The binder in these notes is an antibody Fv covering a helical face of its target, a four helix bundle protein from Gemmatimonadota (the sequence used may be one domain of it). That face is mixed: a charged and polar stretch lies beside a greasy, aromatic one.

Target sequence: MYTAAYYGVRSPNLICAVSLPMASYERFAAWKLSYDLALKVYDATDSFPSSELYGLTSQIRRAAFSVAANIAEGAAKRGRREFRRYLDIALGSITEVEVALRLARDRRYLTHEAWEQLERLRNHAGAVTWRLYQAVR

Starting design, heavy and light chains: VH: QVQLKQSGPGLVAPSQSLSITCTVSGFSLENLDVSWVRQPPGKGLEWLGVIHIQGDVLYNSALKSRLTISKDNSKSQVFLKMNSLQSEDTARYYCASKKQSPGKRDYWGQGTSVTVSA VL: DVLMTQSPLSLPVSLGDQASISCRSSQSIMFFNGDDYLEWYLQKPGQSPKLLIYKTYKRASGVPNRFSGSGSGTDFTLKISRVEAEDLGVYYCFQSAGFLNTFGGGTKLEIK

This is the structural model for those sequences.
Amino acid sequence: MYTAAYYGVRSPNLICAVSLPMASYERFAAWKLSYDLALKVYDATDSFPSSELYGLTSQIRRAAFSVAANIAEGAAKRGRREFRRYLDIALGSITEVEVALRLARDRRYLTHEAWEQLERLRNHAGAVTWRLYQAVR
Amino acid sequence: QVQLKQSGPGLVAPSQSLSITCTVSGFSLENLDVSWVRQPPGKGLEWLGVIHIQGDVLYNSALKSRLTISKDNSKSQVFLKMNSLQSEDTARYYCASKKQSPGKRDYWGQGTSVTVSA
Amino acid sequence: DVLMTQSPLSLPVSLGDQASISCRSSQSIMFFNGDDYLEWYLQKPGQSPKLLIYKTYKRASGVPNRFSGSGSGTDFTLKISRVEAEDLGVYYCFQSAGFLNTFGGGTKLEIK
Repeated sequence: MYTAAYYGVRSPNLICAVSLPMASYERFAAWKLSYDLALKVYDATDSFPSSELYGLTSQIRRAAFSVAANIAEGAAKRGRREFRRYLDIALGSITEVEVALRLARDRRYLTHEAWEQLERLRNHAGAVTWRLYQAVR
Repeated sequence: QVQLKQSGPGLVAPSQSLSITCTVSGFSLENLDVSWVRQPPGKGLEWLGVIHIQGDVLYNSALKSRLTISKDNSKSQVFLKMNSLQSEDTARYYCASKKQSPGKRDYWGQGTSVTVSA
Repeated sequence: DVLMTQSPLSLPVSLGDQASISCRSSQSIMFFNGDDYLEWYLQKPGQSPKLLIYKTYKRASGVPNRFSGSGSGTDFTLKISRVEAEDLGVYYCFQSAGFLNTFGGGTKLEIK
């Protein structure tokens, strides 16, 4: 009761949400934003140099996916303490994405505009995940 | 160079609605968060809300029942709507954004002076 | 709900003086990575506000180094080492790390 319904903004998806069940993790704004971040990271890294395929490209994609995956895994656990533990892991992965995005910008693999987009997505996913962490005691 | 230009009515009757448009140029709205801020005459700044690049909105909790922030990326426009205006809603209304790279800098619209008169 | 309380409300100074402005939050505004997302804005008479400081101590583009920010958790300070005429106006703190974003009430920096 004290979870995503308070801090995880549930947009009323009035037509679709009424007629179809959602998976438990899909109800969390933190998961939705983190999944979108992961999709955008995959898109942006398609243009990275092939020399990075098993380097920065692989590392940032894994970190971005790990955010959404840990939120989902935490939501499947029993108890608030375990959920918080997985949210903390997700927050660590969000920080890893921040470092990787900074490196990608400084290596000029990202334009300023592309970096701006991804960094805003990352920070927003972080803010919402942080609020969820704080709400789940 | 990022510019925010505002348009909308300046005089509003009580209980009517306010609509202000903020048009962004010099940078893609798809990559900006846009905030709304108001300032009553002779008073301080009050944050109204923000629309994120993902399209979700955070609102000032005291005003959220009367506020709607939305955008149209294809027109590079952000919209503020406020219902049921009263005299205490008289203020200068601003849209604002920040750009983080290459250096952190903010950009403000020129402001829209809104007067709610009986 | 985070309240941001500024003091003093008015700060008369002579040009060349050091000025110090306080901002207190009703609860910690620390982000999960340890940063405090505390900003300072200056609004000169008749103008829009302008960002001076972000993340407590970092200067925005074009801001002179006589402006410095400090603090953590709930207590934050903006210092101006040598006040110039162009520094006069109203200073606002602003927090953006929480669910609600909030301005402080303002501090007017004015000539004695």

Residues are numbered sequentially along each chain shown, not by an antibody numbering scheme.

The heavy chain covered the polar stretch of the target, including E113, E116, Q117, R120 and H124, with W115 and L121 close by. Heavy D33 formed a salt bridge with R120. The light chain covered the greasier part: its F31 and F32 lay among L91, I94, G126, A127 and W130.

Structures and outcomes alike were computed, not measured, so every statement about binding here is a prediction. Each variant was compared with the working design, meaning the best design up to that point.

## Heavy Q100L

Changing Q100 to leucine, in heavy CDR3, gave a variant that was predicted to bind better, and it became the working design. Q100 had rested against the target's W115 and E116, while its backbone hydrogen-bonded to E116. L100 kept that backbone bond and lay against E116 and R120. The glutamine side chain had made no hydrogen bond of its own, so a likely reason is that leucine buried less unsatisfied polarity.

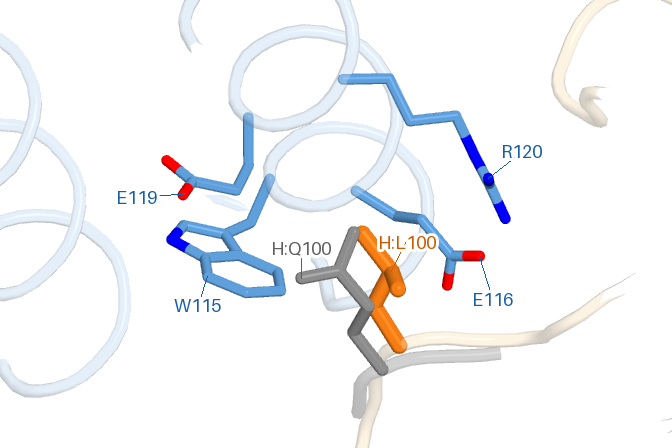
Heavy Q100L beside target residues W115, E116, E119 and R120, with the old side chain in gray, the new one in orange and the target in blue. These views use one predicted model apiece and draw its polar contacts as dashes; the text goes by what most predictions agree on, which may be fewer bonds.

## Heavy N31S

With serine in place of N31, in heavy CDR1, the modelled interface was essentially unchanged, and the working design stayed as it was. N31 had hydrogen-bonded to the target's E113 and Q117 through its side chain and to R120 through its backbone. S31 kept the bonds to E113 and R120 but lost the one to Q117. Elsewhere, the backbone of heavy E30 picked up a hydrogen bond to Q117, which may have made up for the loss.

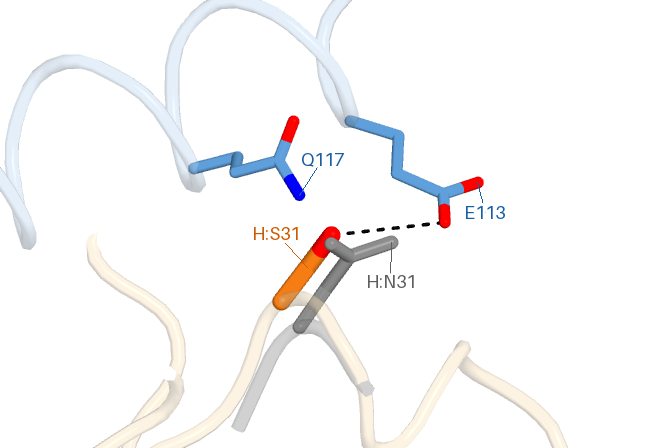
Heavy N31S beside target residues E113 and Q117.

## Light F99L

Replacing F99 with leucine, in light CDR3, was predicted to leave binding about the same, so the change was not carried forward. F99 had lain against the target's V128 and R131. L99 kept both neighbors and also reached Y6, Y7 and A127. One nonpolar side chain had replaced another, which probably explains why little changed.

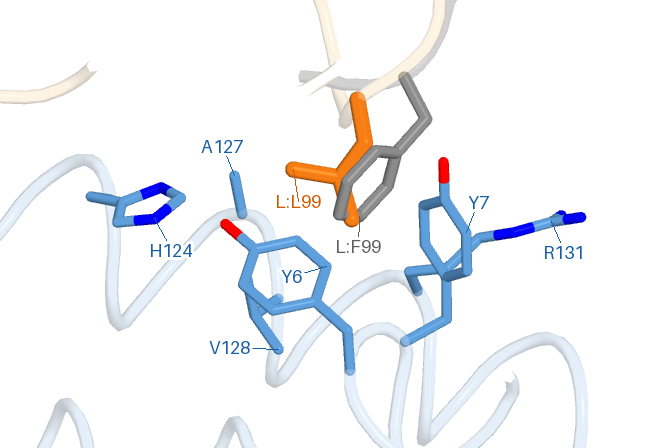
Light F99L beside target residues Y6, Y7, H124, A127, V128 and R131.

## Light F32G

Cutting F32 back to glycine, in light CDR1, was predicted to destabilize the complex severely, and the working design was kept. F32 had nestled among L91, I94, G126 and W130 on the target. With G32, the prediction no longer placed the binder reliably, so there are no new contacts to read. Glycine has no side chain to cover this greasy patch, and that is the likely cause.

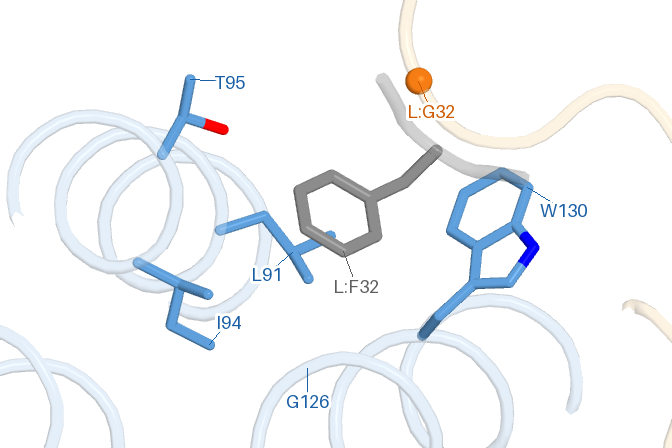
Light F32G, with the variant laid onto the earlier design's pose, beside target residues L91, I94, T95, G126 and W130.

## Heavy L32R

Exchanging L32 for arginine, in heavy CDR1, improved the modelled interface, and the variant became the working design. L32 had made only slight contact with the target's R120. R32 formed a salt bridge with E116 and also lay along R120. The backbone of heavy E30 gained a hydrogen bond to Q117, and heavy P102 came to rest on H112, while heavy F27 lost its contact with E113. The new pairing of opposite charges plausibly accounts for much of the gain.

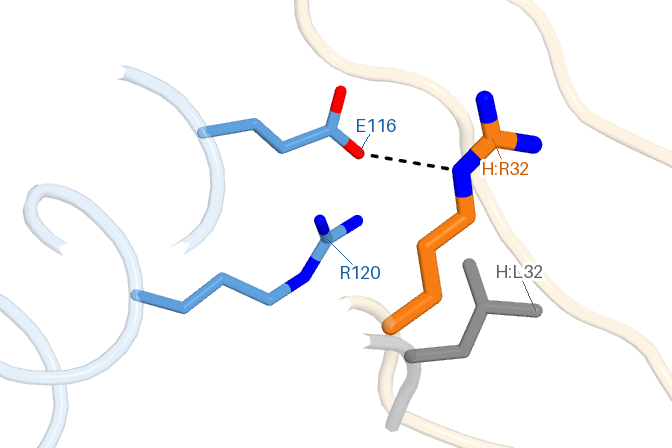
Heavy L32R beside target residues E116 and R120.

## Heavy K98D

Putting aspartate at K98, in heavy CDR3, was predicted to make binding much worse, and the working design did not change. K98 had offered R120 of the target a backbone hydrogen bond. D98 formed a salt bridge with R120 instead, which looks favorable by charge alone. Around it, however, heavy R32 no longer lay against R120, and heavy L100 lost both its contact with W115 and its backbone bond to E116. The lost neighboring contacts may have outweighed the new salt bridge, though they do not fully explain so large a drop.

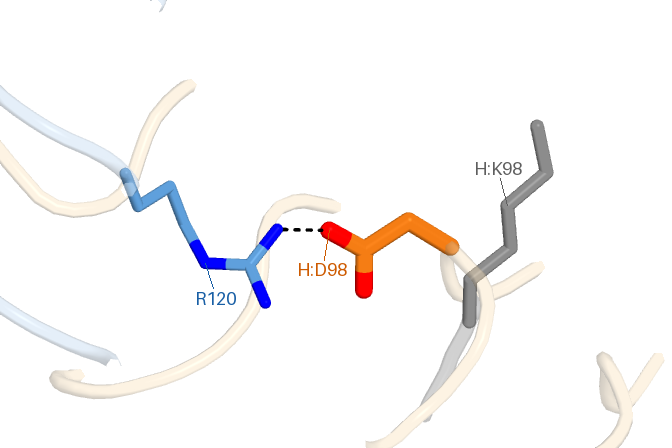
Heavy K98D, with the old binder laid onto the new pose, beside target residue R120.

## Heavy H52W/D56Y

Two changes in heavy CDR2, H52 to tryptophan and D56 to tyrosine, together were predicted to stabilize the complex, and the pair was carried into the working design. H52 and D56 had both hydrogen-bonded to the target's H124. W52 instead spread over L33, H124 and V128, while Y56 only grazed A29 and V128. Heavy D33 now hydrogen-bonded to H124, and heavy Q54 lay against L33 and H124. Some contacts were lost, including the hydrogen bond from light Y37 to N123. The larger nonpolar surface of W52 probably suited L33 and V128, but the two changes were never tested apart.

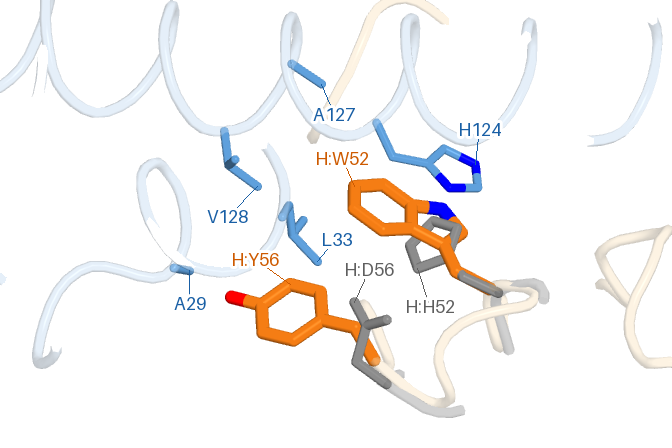
Heavy H52W/D56Y beside target residues A29, L33, H124, A127 and V128.

## Heavy P102T with light F31W

Threonine at P102, in heavy CDR3, combined with tryptophan at F31, in light CDR1, was predicted to bind far worse, and the working design stood. P102 had touched the target's H112, and F31 had lain against G126, A127 and W130. No dependable placement emerged for the variant. Tryptophan is bulkier than phenylalanine and may not have fitted there, but nothing separates its effect from that of T102.

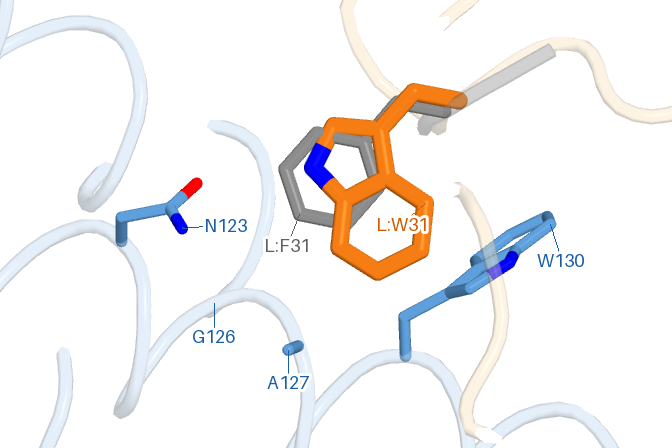
Light F31W beside target residues N123, G126, A127 and W130.

## Heavy S101L with light F32N

Leucine at S101, in heavy CDR3, paired with asparagine at F32, in light CDR1, caused the modelled interface to deteriorate sharply, and neither change was kept. S101 had hydrogen-bonded to the target's H112 and lain beside W115; F32 still sat among L91, I94, G126 and W130. Again the binder had no trustworthy placement. Polar asparagine is a poor match for that greasy patch, and F32G had already failed there alone. Leucine's share remains unknown, although it could not have made the hydrogen bond to H112 with its side chain.

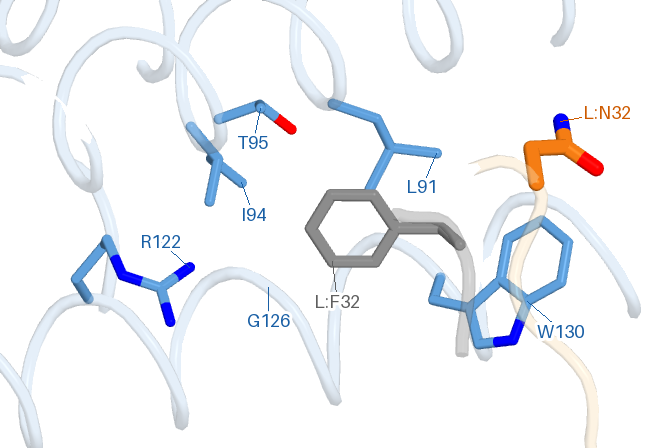
Light F32N, with the variant laid onto the earlier design's pose, beside target residues L91, I94, T95, R122, G126 and W130.

## Heavy I53M/L100F

Methionine at I53, in heavy CDR2, together with phenylalanine at L100, in heavy CDR3, was predicted to weaken binding, so the working design was retained. I53 had rested on the target's R120 and L121; M53 touched L121 and H124. F100 kept the contacts of L100, including the backbone bond to E116. Heavy D33 regained a salt bridge with R120, but the backbones of heavy E30 and N31 lost their hydrogen bonds to Q117 and R120. Those losses may explain the decline, though not which change caused it.

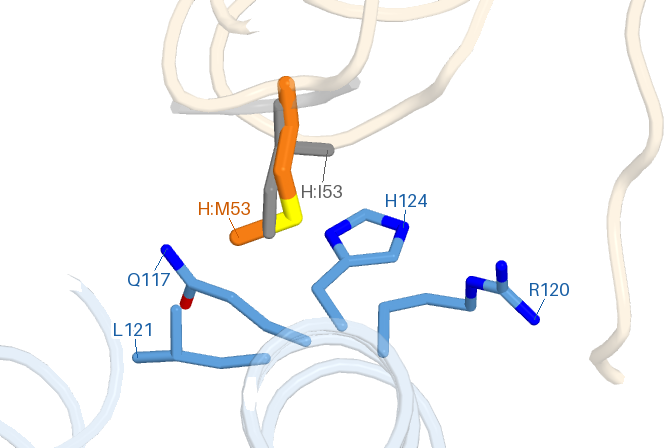
Heavy I53M beside target residues Q117, R120, L121 and H124.

## Heavy Y56L/L100F

Leucine at Y56, in heavy CDR2, again with phenylalanine at L100, was predicted to destabilize the complex badly, and the working design was left alone. Y56 had made only light contact with the target's A29 and V128, and L100 had lain against E116 and R120. The prediction gave no reliable arrangement. F100 had held a clear placement alongside M53, which points some suspicion at L56, but Y56's slight contacts do not explain a loss this large.

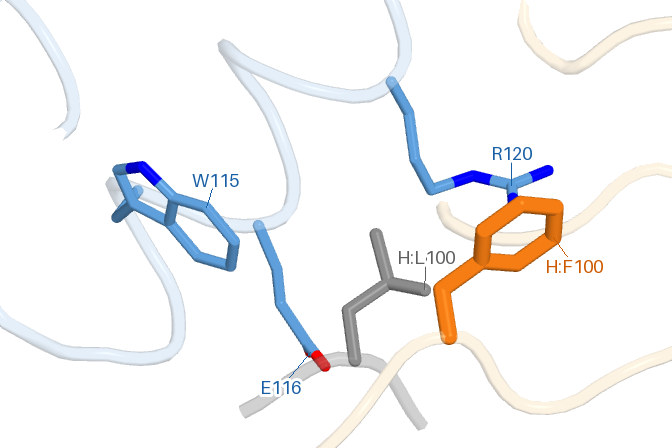
Heavy L100F beside target residues W115, E116 and R120.

## Heavy R32Q

Swapping R32 for glutamine, in heavy CDR1, was predicted to make no real difference, and R32 stayed in the working design. R32 had paired with the target's E116 but also sat close to R120, which carries the same charge. Q32 only skimmed both residues. Heavy L100 regained contact with W115, while heavy N31 lost its hydrogen bond to Q117. Losing the attraction to E116 may have been offset by relief from the repulsion at R120.

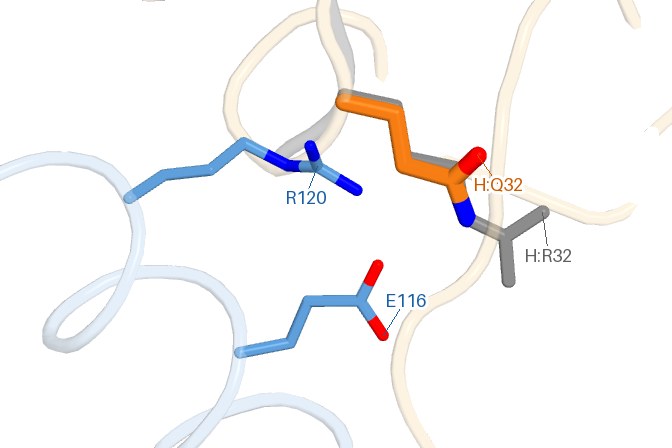
Heavy R32Q beside target residues E116 and R120.

## Heavy Q54G/S101T

Glycine at Q54, in heavy CDR2, and threonine at S101, in heavy CDR3, together left predicted binding about level, and the working design was unchanged. Q54 had hydrogen-bonded to the target's H124 and lain against L33 and L121; G54 held no lasting contact. T101 kept the hydrogen bond to H112 and the contact with W115, as expected when one small hydroxyl side chain replaces another. Heavy I53, Y56 and L100 gained contacts with Q117, A29 and W115, which may have compensated for the loss of Q54.

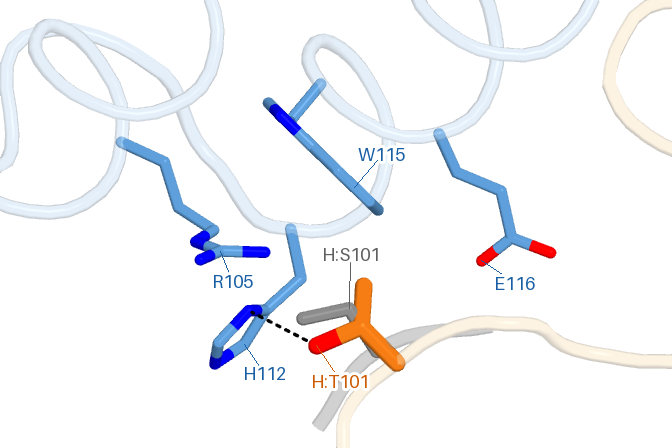
Heavy S101T beside target residues R105, H112, W115 and E116.

## Heavy L100E

Introducing glutamate at L100, in heavy CDR3, was predicted to make binding far worse, and the working design was kept. L100 had lain against the target's E116 and R120, with its backbone bonded to E116. The variant had no dependable placement. A negative charge next to E116 would be repelled, a likely reason, even with positive R120 nearby.

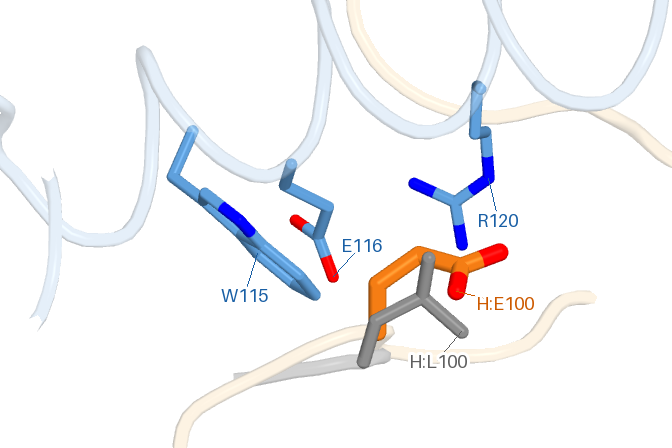
Heavy L100E, with the variant laid onto the earlier design's pose, beside target residues W115, E116 and R120.

## What this target wants from a binder

The best design overall was the one that carried heavy Q100L, L32R and H52W/D56Y. It was predicted to bind far better than the starting design.

Final design, heavy and light chains: VH: QVQLKQSGPGLVAPSQSLSITCTVSGFSLENRDVSWVRQPPGKGLEWLGVIWIQGYVLYNSALKSRLTISKDNSKSQVFLKMNSLQSEDTARYYCASKKLSPGKRDYWGQGTSVTVSA VL: DVLMTQSPLSLPVSLGDQASISCRSSQSIMFFNGDDYLEWYLQKPGQSPKLLIYKTYKRASGVPNRFSGSGSGTDFTLKISRVEAEDLGVYYCFQSAGFLNTFGGGTKLEIK

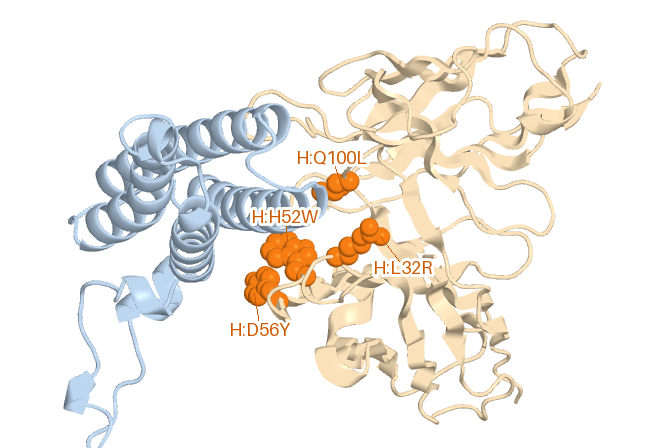
The whole final complex, with the target in pale blue, the binder in pale orange and the side chains that differ from the start as orange spheres.

The predictions favor a greasy, aromatic light chain against L91, I94, G126 and W130. Light F32 is the clearest requirement: glycine failed there alone, and asparagine failed in a pair. Light F31 is best kept, though tryptophan was tried only in combination. Light position 99 accepted either phenylalanine or leucine.

On the heavy chain, position 100 favors leucine beside E116 and R120. Glutamine was weaker and glutamate should be avoided; phenylalanine appeared only in losing pairs, so its own effect is unsettled. Position 32, facing E116 and R120, suits a polar side chain, with arginine and glutamine predicted to be about equal and arginine better than leucine. K98 should not become aspartate, even though aspartate can pair with R120. At position 31, asparagine and serine performed alike.

Tryptophan at 52 with tyrosine at 56 is favored as a pair over L33, H124 and V128. Position 101 seems to suit a small hydroxyl side chain near H112, and Q54 looks replaceable, but both readings rest on paired changes. The effects of methionine at 53, leucine at 56 and threonine at 102 remain open until each is tested alone.